User: What surface does this nanobody cover on its target, the nucleoid-associated protein HMPREF1210_02459 from the Terrabacteria group?

Target sequence: MRGMGNMQGMMKQMQKMQKKMAEAQEELGTQHFEGVAGGGMVKVTVTGHKEVISVALDESVVDPEDIEMLQDLIVIATNEAMKKAEETSNSTMGQFTKGLNLPGMF

Starting nanobody: EVQLVESGGGVVQPGGSLRLSCAASGFTLSTYILYWYRQAAGIERELIASIMRSGRTYYVDSVKGRFTISRDNSENTMYLQMNSLRAEDTGLYYCAAEEIRGGILFEYWGQGTLVTVSS

Model: The modelled site spans helices, neighboring loops and a little of a strand, mixing acidic side chains with hydrophobic ones and glycines. All structures and effects here are computed rather than measured, with outcomes reflecting how a prediction model rates the interface. Numbering runs sequentially along each chain, without an antibody scheme.

User: Round 1 makes the replacements R53N and Y58L in the binder's CDR2. What happens?

Model: Computed binding goes down. Neither this variant nor the start is placed reliably on the target, so contacts cannot explain the difference. The start remains the working design.

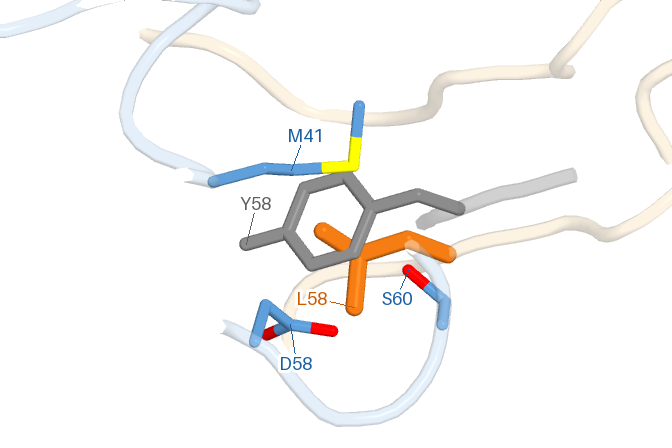
Y58L near target M41, D58 and S60, with the old side chain gray, the new one orange and target residues blue. Throughout, dashed lines are the polar contacts of just the one model drawn; the discussion ignores those that don't recur across predictions.

User: What about Y35P in CDR1 with S54R in CDR2?

Model: Predicted affinity increases greatly, and both replacements enter the working design. The binder now has a defined pose, in which its R54 forms salt bridges with target D63 and E65 and lies against E65 and D66. Binder P35 makes no consistent contact. A positive side chain plausibly suits this acidic loop, but the round does not separate the two changes.

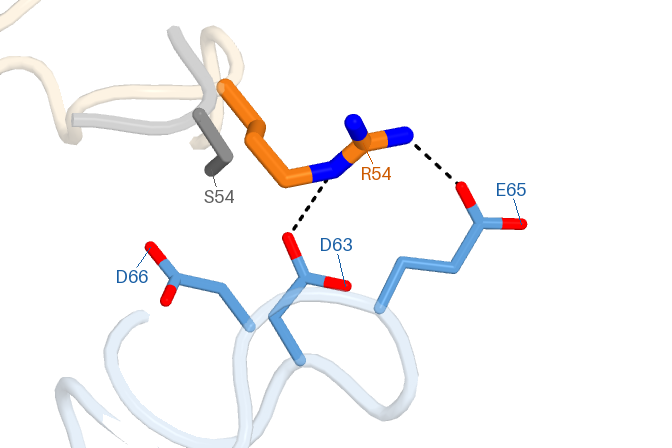
S54R beside target D63, E65 and D66.

User: Round 3 tries S50W and R53F, both in CDR2. How does it fare?

Model: It is a far poorer predicted binder. In the working design, binder S50 only grazes target M41, while binder R53 forms a salt bridge with target D66 and rests on M69. The variant has no reliable pose. Phenylalanine cannot pair with a charge, and tryptophan may be too bulky, so either could be responsible.

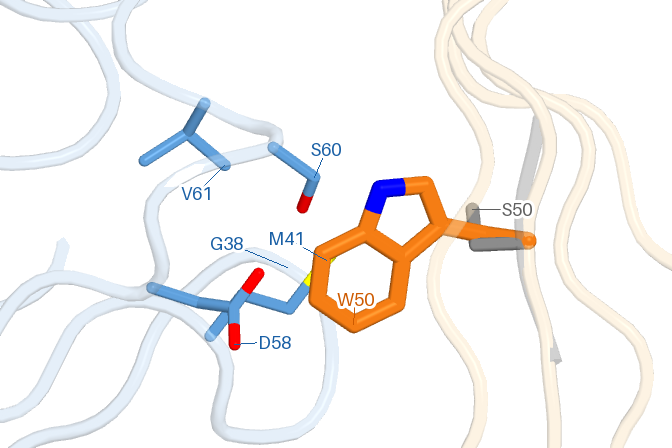
S50W, laid onto the earlier design's pose, near target G38, M41, D58, S60 and V61.

User: And S50R together with Y58I?

Model: Computed binding goes down sharply. Binder Y58 normally lies against target M41 and D58, but this variant cannot be positioned with confidence. Isoleucine lacks the broad face of the ring, and arginine needs much more room than serine. Both are possible causes, and neither replacement is kept.

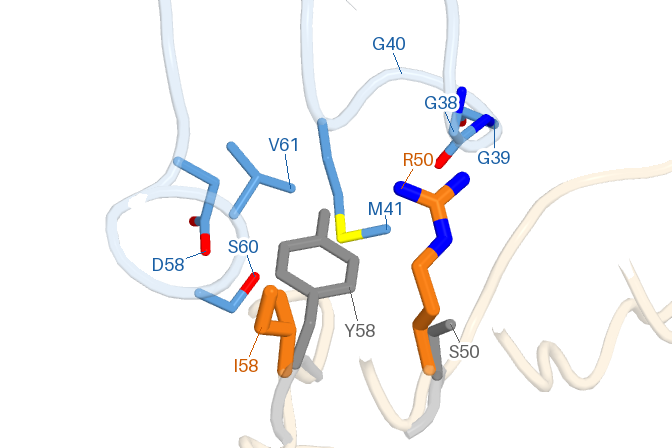
Y58I and S50R, laid onto the earlier design's pose, near target G38, G39, M41, D58 and S60.

User: Round 5 pairs M52V with Y58M in CDR2. What is the result?

Model: The pair is predicted to diminish binding. Binder V52 still meets target M41 and M69, and binder M58 keeps the tyrosine's partners, target M41 and D58. The contacts therefore do not explain the loss, although smaller side chains might fill the same spaces less well.

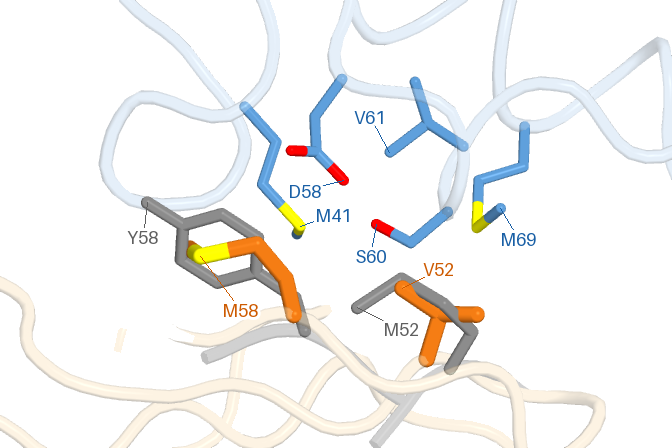
M52V and Y58M with target M41, D58, S60, V61 and M69.

User: What does Y58R do alongside G103A in CDR3?

Model: Predicted affinity decreases. Binder R58 retains target M41 and D58, reaches S60 and adds a salt bridge to D58. Binder A103 sits against target V75, where glycine only brushes V75 and I76. Elsewhere, binder L47 loses its contact with target G39, and binder R56 loses its salt bridge to target D63. Those losses may outweigh the new charge pair.

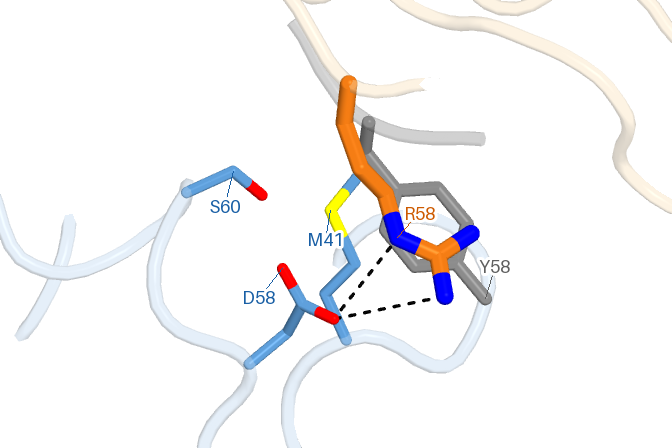
Y58R beside target M41, D58 and S60.

User: Round 7 is R53F alone. How does it compare?

Model: Computed binding goes down steeply. No dependable pose remains, whereas the arginine engages both target D66 and M69. This replacement is enough for a large loss, so round 3 says little about S50W. A rigid, uncharged ring probably fits badly where a long, flexible side chain lies.

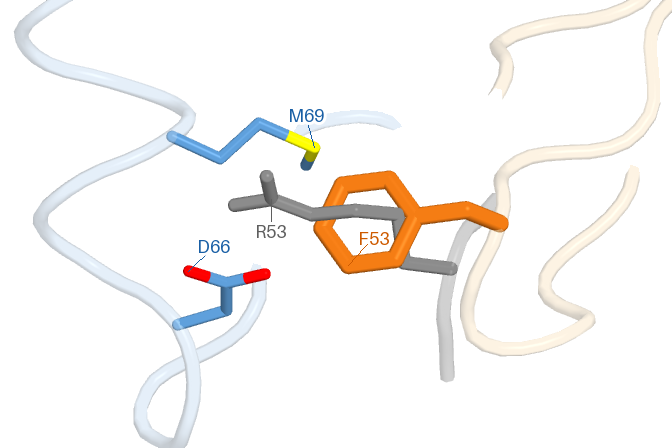
R53F next to target D66 and M69.

User: What follows from R54Q with Y58N?

Model: This is a poorer predicted binder, and its placement is uncertain. Glutamine cannot reproduce the salt bridges from binder R54 to target D63 and E65, and asparagine offers less surface than tyrosine to target M41 and D58. How much each contributes is unresolved.

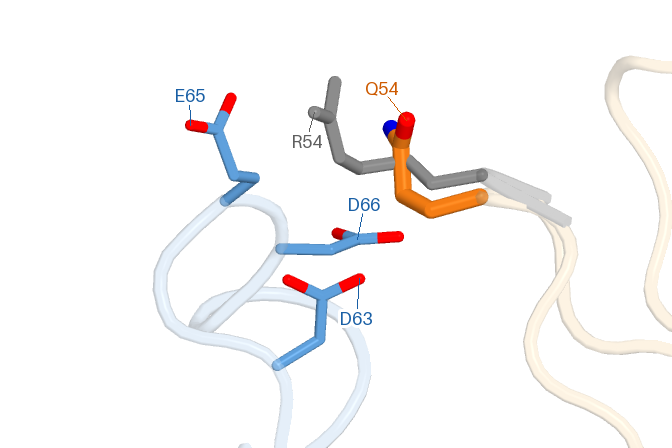
R54Q with target D63, E65 and D66.

User: Round 9 combines M52F and R54S. Where does that land?

Model: Predicted affinity decreases greatly, and the model finds no convincing pose. Serine gives up the arginine's reach toward the acidic loop, while phenylalanine puts a stiff ring where binder M52 fits against target M41 and M69. Either may matter, and the working design is still the one from round 2.

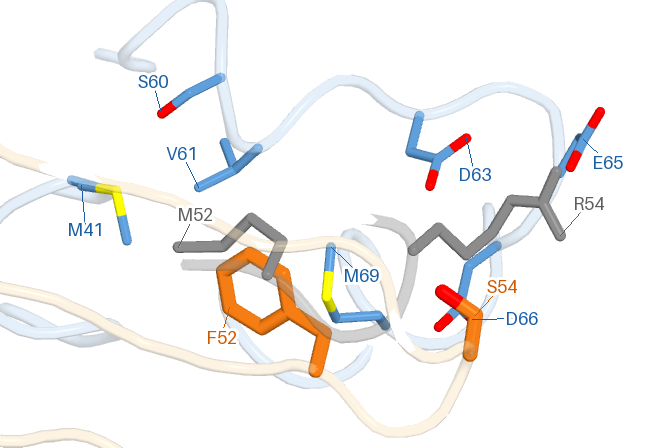
M52F and R54S among target M41, D63, E65, D66 and M69.

User: How about T57N in CDR2 and I104M in CDR3?

Model: Computed binding stays about level, so neither is kept. Before and after, binder position 57 only skims target S60, and position 104 only skims target I76, suggesting that both are peripheral. The backbone of binder G103 gains a hydrogen bond to target D72, while binder R56 loses its salt bridge to D63 and binder I100 its contact with I76.

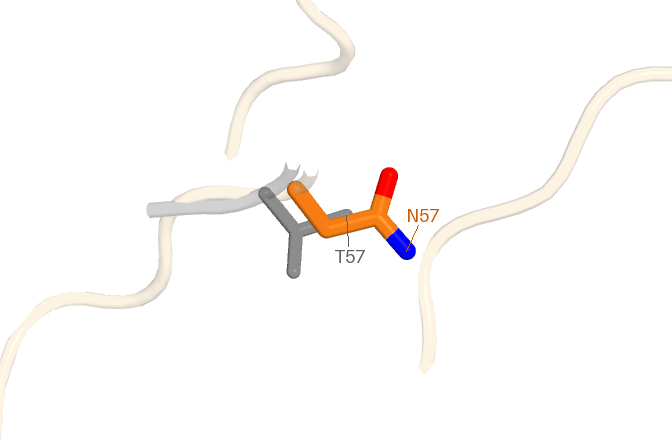
T57N, with no target residue close enough to be drawn.

User: Round 11 makes the single CDR3 replacement L105S. What changes?

Model: Predicted affinity is essentially unchanged, as is the working design. Leucine and serine alike have only glancing contact with target I76, so the hydrophobic side chain seems to contribute little. The hydrogen bond from binder G103 to target D72 appears again, without evident benefit.

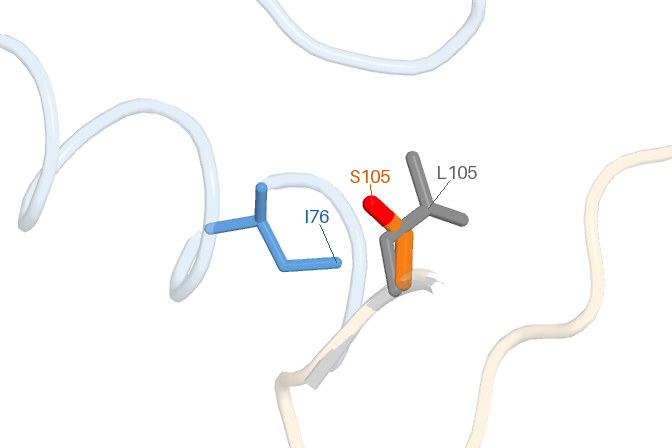
L105S near target I76.

User: And R54L with G103V?

Model: The variant is a comparable predicted binder and is not carried forward. Binder L54 loses the salt bridges but still lies against target E65 and D66, and binder V103 settles against target V75. Packing at position 54 may count for more than the acidic surroundings suggest, or the valine may offset a loss.

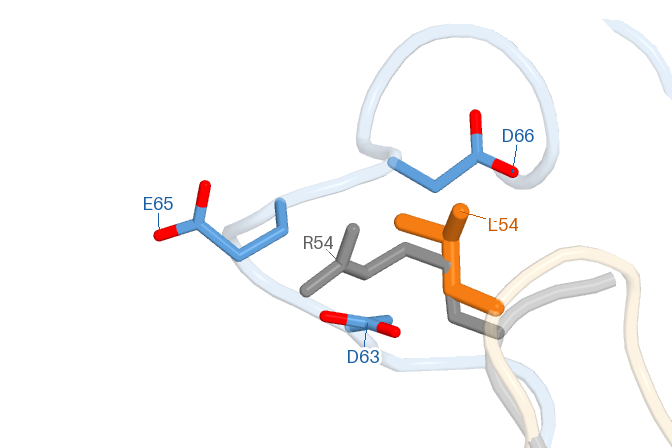
R54L beside target D63, E65 and D66.

User: Round 13 tests G103A by itself. What is its effect?

Model: Computed binding holds steady, and glycine stays. The added methyl group meets target V75 with no clear reward. Since alanine is tolerated alone, Y58R is the likelier cause of the decline in round 6.

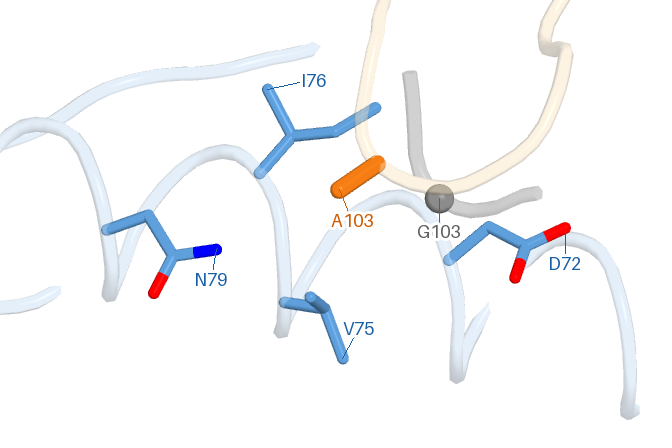
G103A with target D72, V75, I76 and N79.

User: What happens with R56N in CDR2 plus L105S?

Model: The pair is predicted to boost binding, and both join the working design. Binder R56 touches target S60 and D63, forming a salt bridge with the latter. N56 gives up D63, stays against S60 and hydrogen bonds to its backbone. Binder S105 still just brushes target I76, and the bond from binder G103 to target D72 returns. Because L105S alone is neutral even with that bond, the gain probably comes from N56, whose short amide seems well matched to the nearby backbone.

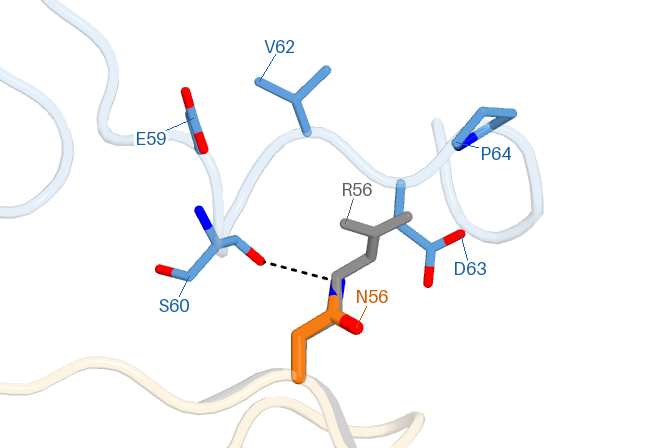
R56N near target E59, S60, V62, D63 and P64.

User: Round 15 is P35Y, restoring the starting residue in CDR1. How does it do?

Model: It is a better predicted binder and becomes the working design. Where proline has no lasting contact, binder Y35 lies over target G38 and G39 and hydrogen bonds to the G39 backbone. Glycines leave the backbone exposed, which likely suits a flat ring with a hydroxyl. Binder M52 also shifts from target M41 to V61, and binder I100 gains target M69. In hindsight, this points to S54R as the source of the gain in round 2.

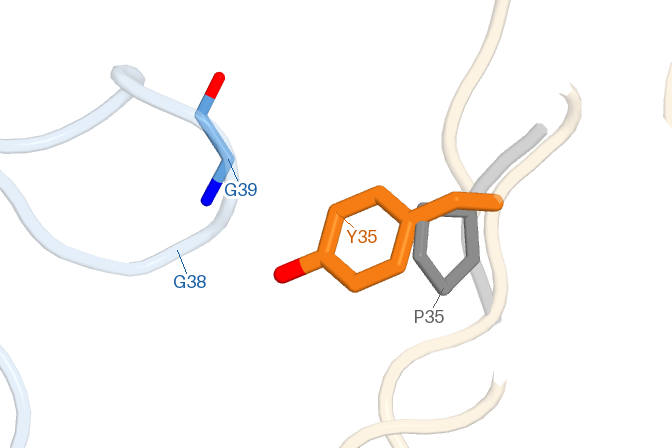
P35Y beside target G38 and G39.

User: What about M52L and R53M in CDR2?

Model: Predicted affinity is about the same, so the working design stands. Binder L52 meets target M41 and M69 instead of V61, and binder M53 keeps M69 but loses the D66 salt bridge. Binder S50 and T57 gain hydrogen bonds to target G38 and S60 respectively, and binder Y58 reaches G39. In exchange, binder Y35 loses its hydrogen bond, I33 its contact with target L73, and I100 its contact with M69. Charge at position 53 thus seems dispensable in this setting, perhaps because methionine preserves flexible packing.

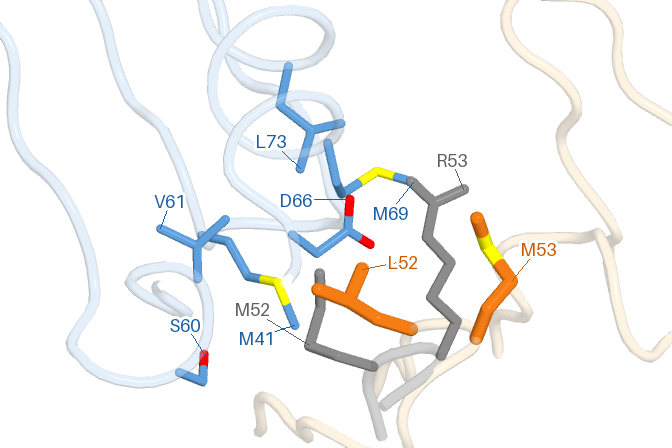
M52L and R53M with target M41, S60, V61, D66, M69 and L73.

User: Which design ranks highest overall?

Model: The design from round 15, which differs from the start by S54R, R56N and L105S. It is a far better predicted binder than the start, with a moderately confident modelled interface.

Final sequence: EVQLVESGGGVVQPGGSLRLSCAASGFTLSTYILYWYRQAAGIERELIASIMRRGNTYYVDSVKGRFTISRDNSENTMYLQMNSLRAEDTGLYYCAAEEIRGGISFEYWGQGTLVTVSS

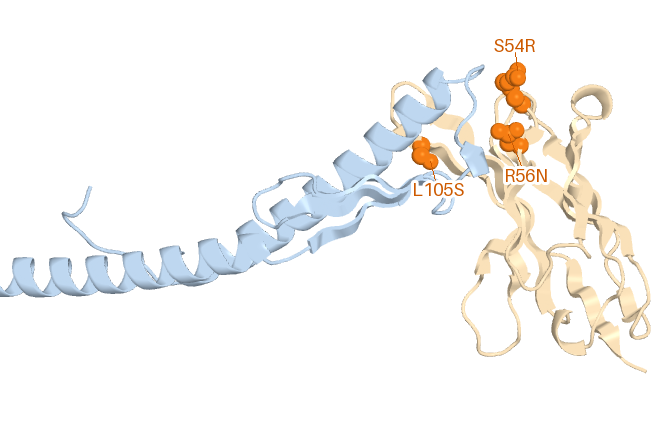
The whole final complex, with the target pale blue, the binder pale orange and side chains that differ from the start as orange spheres.

User: So what does this target want from a binder?

Model: The predictions favor an interface centered on CDR2. Binder R53 and R54 face the target's acidic loop at D63, E65 and D66. Packing may matter there as much as charge, since methionine at 53 and leucine at 54 are each tolerated within a paired replacement. Asparagine at binder position 56 and tyrosine at 35 are favored for bonding to the target backbone at S60 and G39, and tyrosine at 58 for covering target M41 and D58. Binder position 52 suits methionine or leucine. Binder I33 and I100 cover the hydrophobic helix face around target M69 and L73, and framework L47 meets target G39, though none of these three is varied.

The predictions disfavor phenylalanine at binder position 53 most clearly, and every variant that replaces Y58 fares worse, always with a second change present. Bulky residues at 50, valine or phenylalanine at 52, and serine or glutamine at 54 are suspect on similarly paired evidence. Binder positions 57 and 103 to 105 appear to leave the most room for variation.